# Minibinder variants against an HxlR family transcriptional regulator

Target, an HxlR family transcriptional regulator: MEKDQQYCPIARTAIIIGSRWTAQIVRELIDHGPRRFQDFADAIEGIGPTTLSSRLKMLEEAGIVERHFYDEHPPRAHYVLTEKGHRMKDIIGAMRNWGNLYR

Starting minibinder: MTDIDDFRELLAPGDPTFSPAFEEIANAKTPDEVWAAAEKLAKKIKSDPNATALQKERLDSMAYFVAYRVEKIDDAAAQ

Here is the predicted structure of the unmutated complex.
């Protein structure tokens, strides 16, 4: 049940990165630093804009990603990894290594 | 416009507050116009003592459509 997911570290992690494209969003931020909304859309083939917004919102709520404003009048937004988000680097690296081994 | 239609289905499901704001943002021609419409909506929701949790959630989600519109306008102007 939902309580089992709270007690299982793999299940807690999978709630964050287990949806389609979420690992690729995190990869973009690890590899490139701050990214605009459209930068994700351009880099991740097949993700639609409402799915992208849903994933970014979930990552913000989980404390993995922050939205920062980098201009004024009017402001513009880009997304950055939090300290918690940067700690996913080894997870993304492991996924990349496995994918490269088993093409 | 498939992307704008997808956002419309998510953010503007016939709600008398959000549908006009969505269309104002969708039809904006400058980033200033996008933000003016977004700020007007935000003020309305934040000042409404009867604002529902769904309305507040939808306002948060509107921020992504605002970013989408501003970025499209910026990128088009850079052509």
């Amino acid at each position: 049940m939902e309580k089992d997911q709270q007690y299982c570290p793999i299940a807690r992690t999978a709630i964050i990165i287990g949806s389609r494209w979420t690992a690729q969003i995190v990869r973009e931020l690890i590899d490139h630093g701050p990214r605009r909304f459209q930068d994700f859309a351009d880099a991740i083939e097949g993700i639609g804009p409402t799915t992208l917004s849903s994933r970014l919102k979930m990552l913000e709520e989980a404390g993995i990603v922050e939205r920062h404003f980098y201009d004024e009048h009017p402001p513009r937004a880009h997304y950055v990894l939090t300290e918690k988000g940067h700690r996913m680097k080894d997870i993304i690296g492991a996924m990349r290594n496995w994918g490269n081994l088993y093409r | 416009m498939t992307d704008i239609d997808d956002f419309r289905e998510l953010l503007a499901p016939g709600d008398p507050t959000f549908s006009p704001a969505f269309e104002e943002i969708a039809n904006a021609k400058t980033p200033d116009e996008v933000w003016a419409a977004a700020e007007k909506l935000a003020k309305k929701i934040k000042s409404d003592p009867n604002a529902t949790a769904l309305q507040k959630e939808r306002l948060d989600s509107m921020a992504y459509f605002v970013a989408y519109r501003v970025e499209k306008i910026d990128d088009a102007a850079a052509q």

All structures and outcomes here are computed predictions, not measurements, and real binding may differ.

## Binder helices 1 and 4

Q: The starting sequence is the first template, the design on which changes are made and against which they are judged. In its helix 1, Phe7 rests against target Pro49 and Thr50. Is Phe7 to Gln expected to enhance or reduce affinity?

A: It is expected to reduce it greatly. No reliable bound arrangement emerges, so the new contacts are unknown. A flexible, polar amide probably cannot cover the proline ring and threonine methyl group as a phenyl ring does.

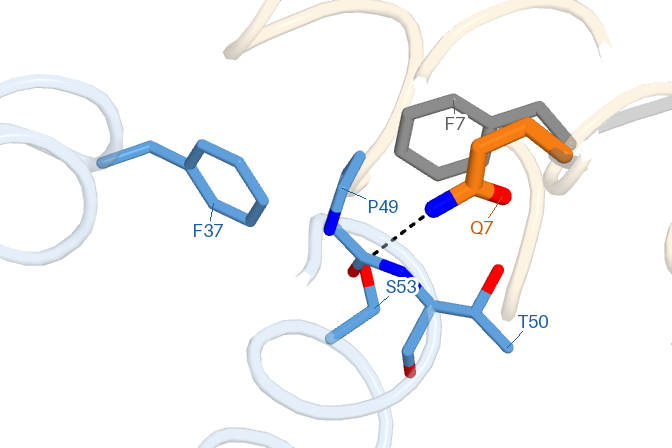
Phe7 to Gln, with the old side chain in gray, the new one in orange, and target Phe37, Pro49, Thr50 and Ser53 in blue. The close-ups each come from a single predicted structure, whose polar contacts are dashed; the description keeps to bonds found in a majority of the models.

Q: Binder Asp3, also in helix 1, touches target Pro49. Does Asp3 to Pro weaken the predicted interaction?

A: No, the predicted interaction tightens, and this design becomes the template. Pro3 touches the same target residue. Its nonpolar ring may suit that neighbour better than a carboxylate, and proline is often tolerated at the start of a helix.

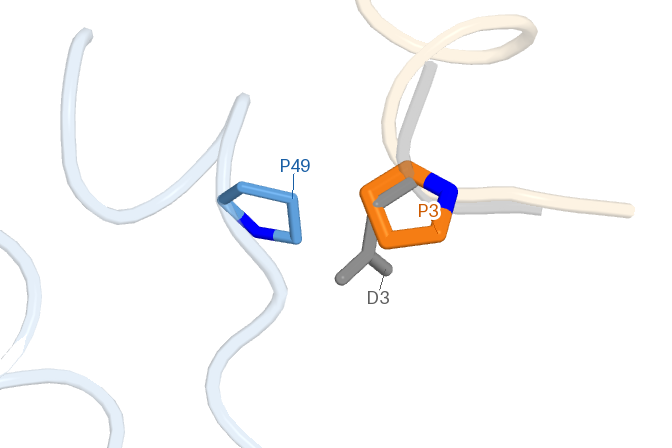
Asp3 to Pro beside target Pro49.

Q: In binder helix 4, Glu57 grazes target Lys57, while Glu71 lies against target Arg36, Phe37 and Gln38 and hydrogen-bonds to the backbone of the latter two. Is modelled complex formation favoured or disfavoured by Glu57 to Leu together with Glu71 to Ala?

A: Strongly disfavoured, and the binder cannot be placed with confidence. Alanine's side chain cannot make those hydrogen bonds, a plausible cause, although this design does not separate the two changes.

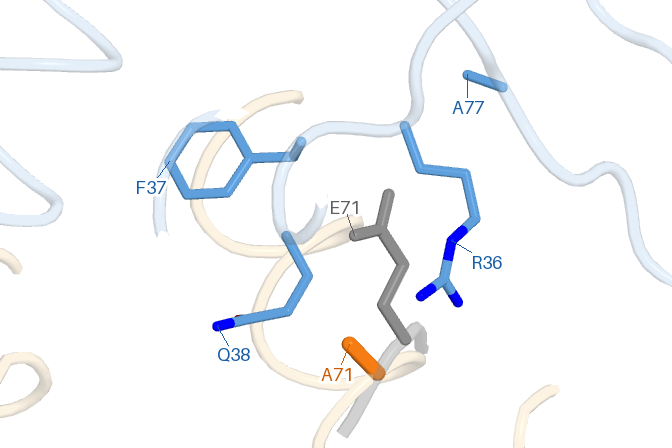
Glu71 to Ala, laid onto the template's pose, with target Arg36, Phe37, Gln38 and Ala77.

Q: The template's Phe7 covers target Pro49 and Thr50. With Phe7 to Ser, is predicted binding tightened or loosened?

A: Much loosened, by the look of the prediction, which offers no dependable complex. Serine is small and polar, and probably leaves this patch uncovered.

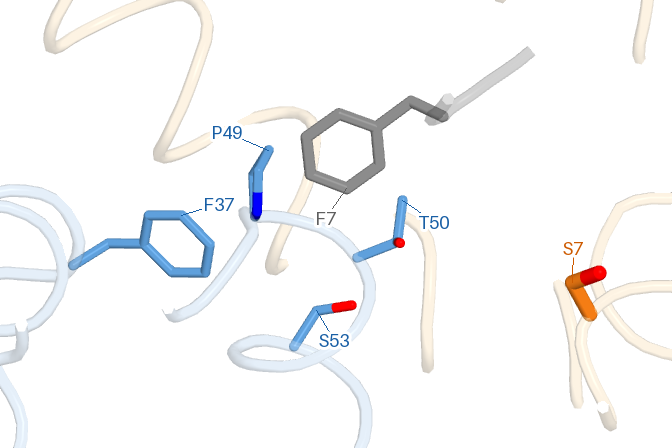
Phe7 to Ser, laid onto the template's pose, with target Phe37, Pro49, Thr50 and Ser53.

Q: Binder Asp74, in helix 4, forms a salt bridge with target Arg76. What would you expect Asp74 to Thr to do to binding strength, if anything?

A: Probably weaken it severely, according to the prediction, which leaves the binder's position uncertain. Neutral threonine cannot keep the salt bridge, suggesting that this charge pair matters.

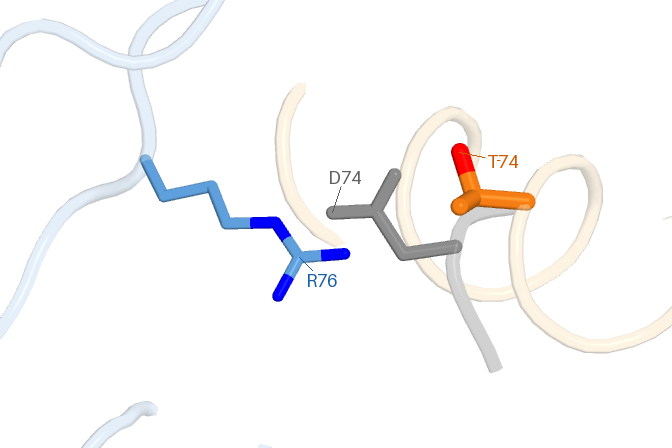
Asp74 to Thr beside target Arg76.

Q: Binder Glu71 hydrogen-bonds to the backbone of target Phe37 and Gln38. Is Glu71 to Met expected to be affinity-enhancing or affinity-reducing?

A: Expected to be sharply reducing, with no trustworthy complex to inspect. Methionine has a similar reach but no carboxylate, so filling the space seems insufficient without a good hydrogen-bond acceptor.

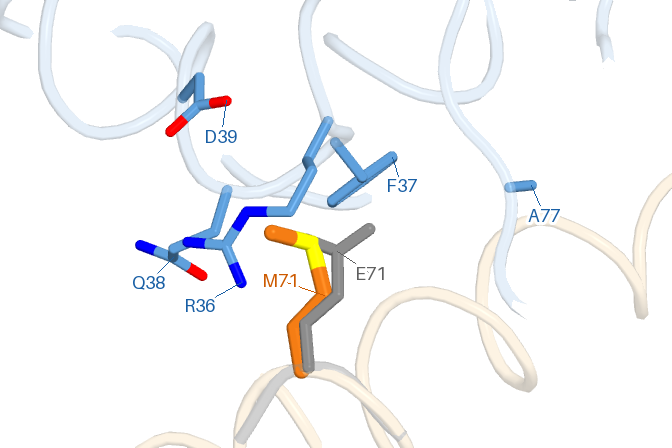
Glu71 to Met, laid onto the template's pose, near target Arg36, Phe37, Gln38 and Asp39.

Q: The ring of binder Phe7 sits against target Pro49 and Thr50. Does Phe7 to Tyr weaken the modelled interaction?

A: Yes, the modelled interaction weakens greatly, and no clear binding mode remains. Tyrosine adds only a hydroxyl, which may lack room or a polar partner. As glutamine and serine also fare badly, the site seems to prefer a wholly nonpolar side chain.

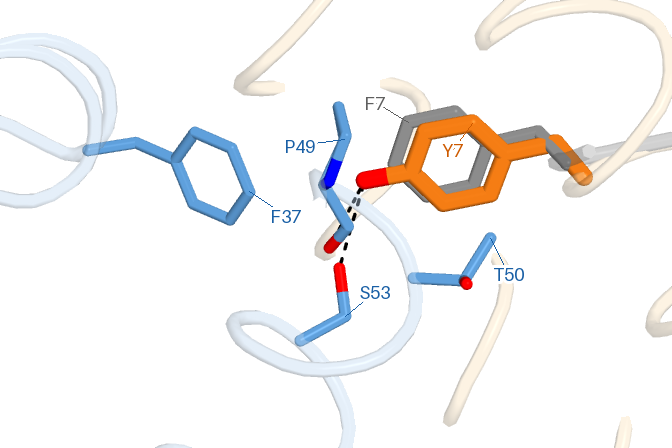
Phe7 to Tyr among target Phe37, Pro49, Thr50 and Ser53.

Q: Binder Glu71 meets target Arg36, Phe37 and Gln38. Is predicted complex formation favoured or disfavoured by Glu71 to Tyr?

A: Heavily disfavoured, and the new contacts cannot be read reliably. The bulky ring probably cannot reproduce glutamate's hydrogen bonds to the target backbone. Like alanine and methionine, tyrosine lacks the carboxylate.

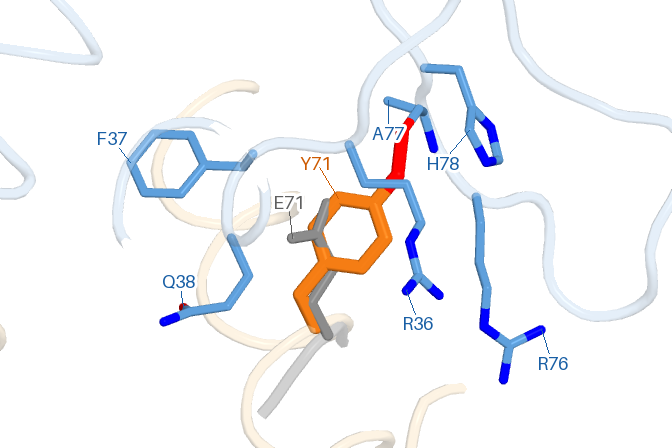
Glu71 to Tyr near target Arg36, Phe37, Gln38 and Arg76.

## Around the target's strands and the Pro74–Pro75 loop

Q: Binder Ala63, in helix 4, only just reaches target Arg67. With Ala63 to Lys, is computed binding tightened or loosened?

A: Greatly tightened, going by the prediction, and this design becomes the template. Lys63 forms a salt bridge with target Glu60 and lies along target Arg67. The new pairing apparently outweighs both the closeness of two positive charges and a lost contact between binder Tyr64 and target Leu56.

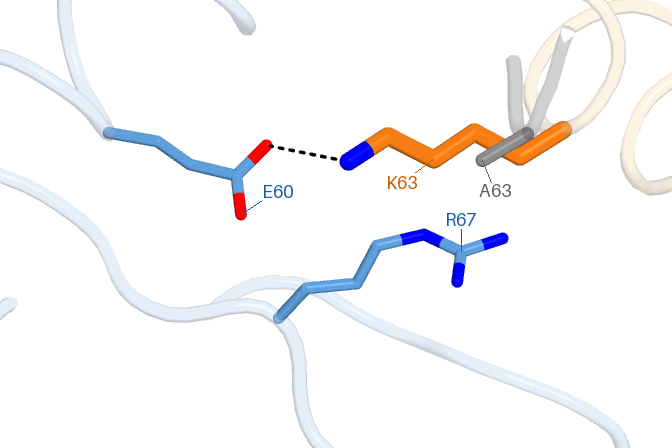
Ala63 to Lys with target Glu60 and Arg67.

Q: One helical turn along, binder Ala67 brushes target Phe37 and Arg67. What, if anything, would you expect Ala67 to Leu to do to binding strength?

A: Probably weaken it, the prediction says. Leucine contacts target Arg67, Ala77 and Tyr79, and binder Asp32 now touches target Pro74, but binder Lys63 loses its salt bridge to target Glu60. The added bulk may cost more through that loss than it returns in packing.

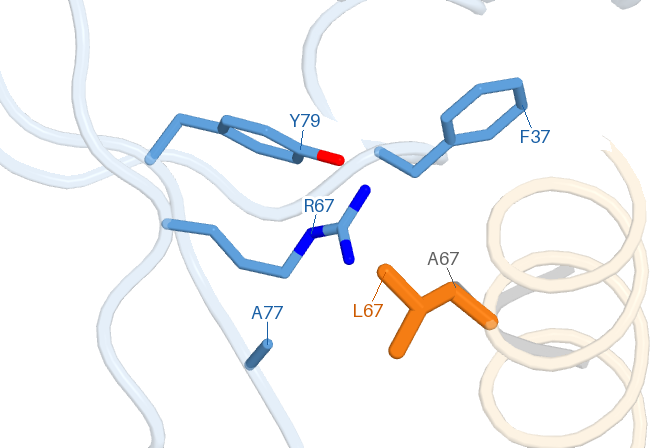
Ala67 to Leu among target Phe37, Arg67, Ala77 and Tyr79.

Q: Binder Asp6, in helix 1, has only faint contact with target Pro49 and Thr50, as binder Ala67 does with target Phe37 and Arg67. Is Asp6 to Glu with Ala67 to Asp expected to enhance or reduce affinity?

A: Expected to enhance it, and both changes enter the template. Glu6 reaches target Pro49, while Asp67 forms a salt bridge with target Arg67 and a hydrogen bond with target Tyr79. Binder Lys63 no longer has its charge close to that arginine.

Elsewhere, binder Tyr64 gains contact with target Leu56 and Tyr79, and binder Asp32 with target Pro74, while binder Glu71 loses its packing against target Gln38. An acid seems well matched to the arginine and tyrosine, but neither change can be credited alone.

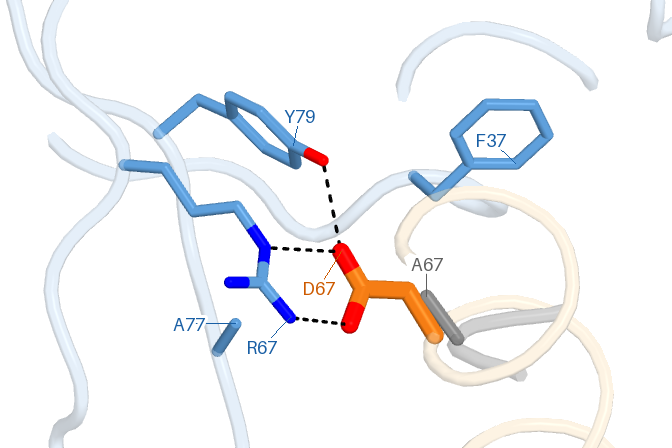
Ala67 to Asp among target Phe37, Arg67, Ala77 and Tyr79.

Q: Binder Trp35, in helix 3, covers target Phe69, Pro74 and Pro75 and hydrogen-bonds to the Pro75 backbone. Binder Lys63 pairs with target Glu60 and touches target Arg67. Does Trp35 to Ile with Lys63 to Ile weaken the predicted interaction?

A: Yes, it is predicted to weaken. Ile35 touches only target Pro75, and Ile63 only target Arg67. Binder Asp60 also loses its salt bridge to target Lys57, although binder Asp74 gains packing against target Arg76. Lost aromatic coverage and lost polar bonds could both contribute.

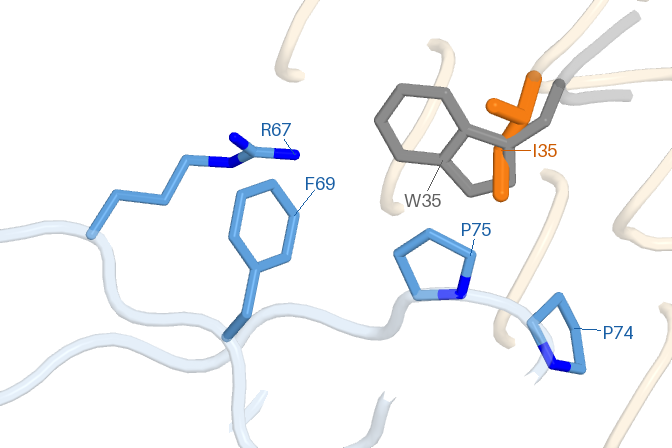
Trp35 to Ile with target Arg67, Phe69, Pro74 and Pro75.

## Along the target's helices

Q: Binder Leu10, in helix 1, leans on target Thr50. Is modelled complex formation favoured or disfavoured by Leu10 to Phe?

A: Neither; it is about the same, and the template keeps leucine. Phenylalanine retains the contact and also reaches target Ser53, but touching that small polar residue seems to add little.

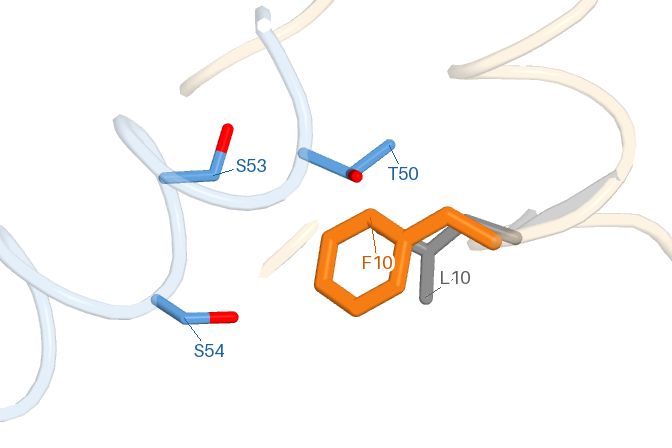
Leu10 to Phe beside target Thr50, Ser53 and Ser54.

Q: Binder Leu10 contacts target Thr50, and binder Glu57 skims target Lys57. With Leu10 to Phe plus Glu57 to Asp, is predicted binding tightened or loosened?

A: Seemingly neither, so the template stands. Phe10 touches target Thr50, and Asp57 forms a salt bridge with target Lys57. That lysine already pairs with binder Asp60 in the template, which may be why another acid brings no clear gain.

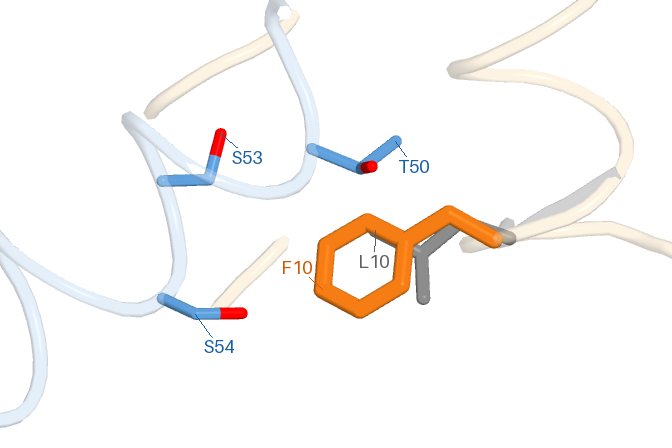
Leu10 to Phe in the two-change design, with target Thr50, Ser53 and Ser54.

Q: Binder Glu6 touches target Pro49, and binder Asp67 bonds with target Arg67 and Tyr79. What would you expect Glu6 to Arg with Asp67 to Asn to do to binding strength?

A: Probably weaken it greatly, on this prediction, which yields no credible bound arrangement. Asparagine gives up the charge needed for the salt bridge, while arginine reverses the charge at binder position 6. Either or both could be responsible.

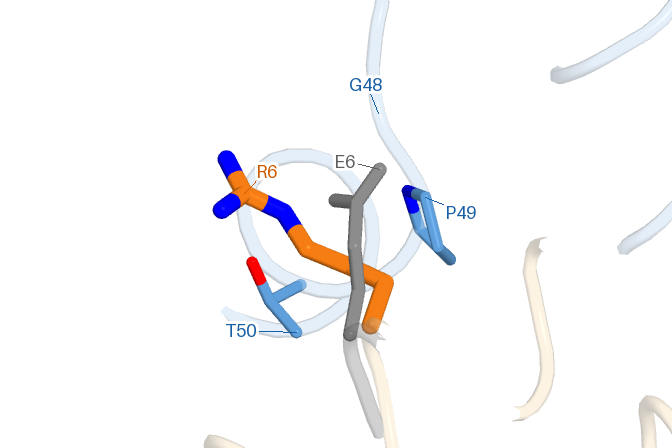
Glu6 to Arg, laid onto the template's pose, with target Gly48, Pro49 and Thr50.

Q: Binder Leu10 has target Thr50 as its partner. Is Leu10 to Ile expected to be affinity-enhancing or affinity-reducing?

A: Expected to be neither, and leucine stays. Isoleucine makes the same contact, as seems reasonable for a nonpolar side chain of equal size.

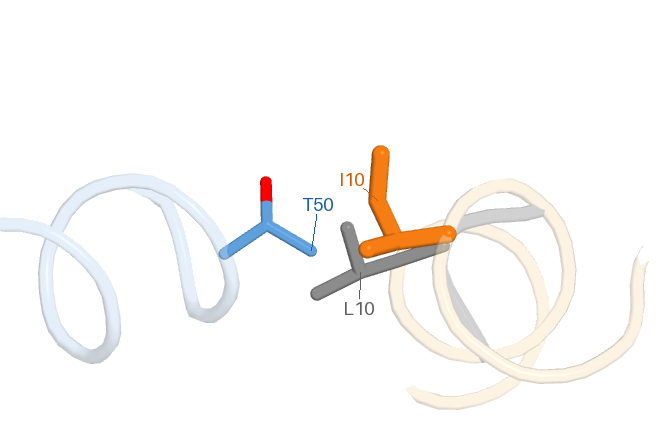
Leu10 to Ile beside target Thr50.

Q: Binder Lys72, in helix 4, makes only glancing contact with target Gln38. Does Lys72 to His weaken the computed interaction?

A: Yes, the computed interaction is far weaker, even though histidine rests against target Gln38 and hydrogen-bonds to it. Binder Asp32 and Trp35 both lose contact with target Pro74, and binder Phe7 trades target Phe37 for Thr50. The binder may have shifted as a whole, but the local contacts do not explain the drop.

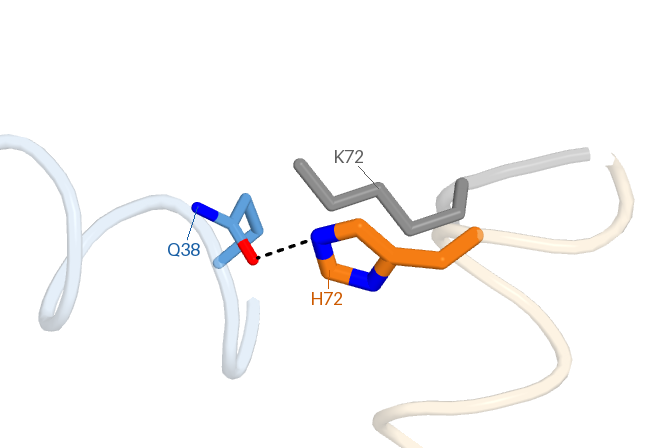
Lys72 to His beside target Gln38.

Q: In the template, Leu10 sits against target Thr50. Is predicted complex formation favoured or disfavoured by Leu10 to His?

A: Neither; it is essentially unaffected, and the template is unchanged. Histidine also touches target Thr50, suggesting that this contact accepts varied shapes and some polarity.

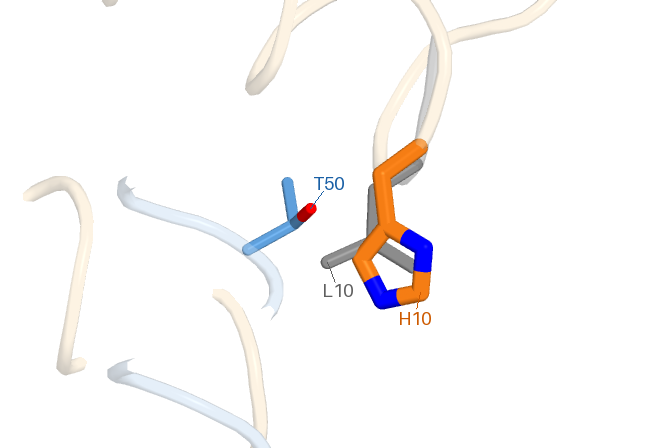
Leu10 to His beside target Thr50.

## The interface as a whole

The best design carries Asp3 to Pro, Asp6 to Glu, Ala63 to Lys and Ala67 to Asp. It is predicted to bind far better than the start, with a confidently modelled interface.

Its sequence: MTPIDEFRELLAPGDPTFSPAFEEIANAKTPDEVWAAAEKLAKKIKSDPNATALQKERLDSMKYFVDYRVEKIDDAAAQ

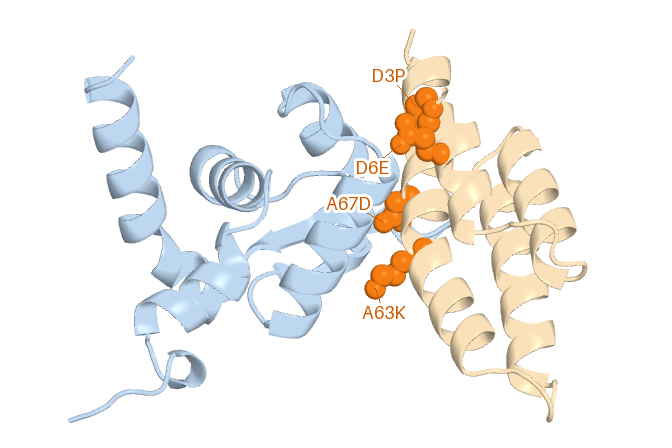
The whole complex, with the target in pale blue, the binder in pale orange and the side chains that differ from the start as orange spheres.

The predictions favour a binder whose helix 4 complements the target's charges and hydrogen-bonding groups. Binder Lys63 pairs with target Glu60, binder Asp67 with target Arg67 and Tyr79, and binder Asp74 with target Arg76, while binder Glu71 engages the backbone of target Phe37 and Gln38. Binder Asp60 and Asp75 add salt bridges to target Lys57 and Arg36, though neither is varied here.

They also favour aromatic cover for the target's nonpolar patches: binder Phe7 against target Phe37 and Pro49, and probably binder Trp35 against target Phe69, Pro74 and Pro75. Binder Tyr64 and Tyr68 both meet target Phe37, and Tyr64 also spans target Ser53 to Glu60, but their importance is inferred from contacts alone. Proline is preferred to aspartate at binder position 3, glutamate at 6 is supported only alongside Asp67, and position 10 accepts Leu, Ile, Phe or His about equally.

The predictions argue against polar groups at binder position 7, removing the acid at 71 or 74, leucine at 67 and histidine at 72. They also disfavour Ile35 combined with Ile63, and Arg6 combined with Asn67. On this target, they favour new contacts that leave the existing salt bridges and aromatic packing intact.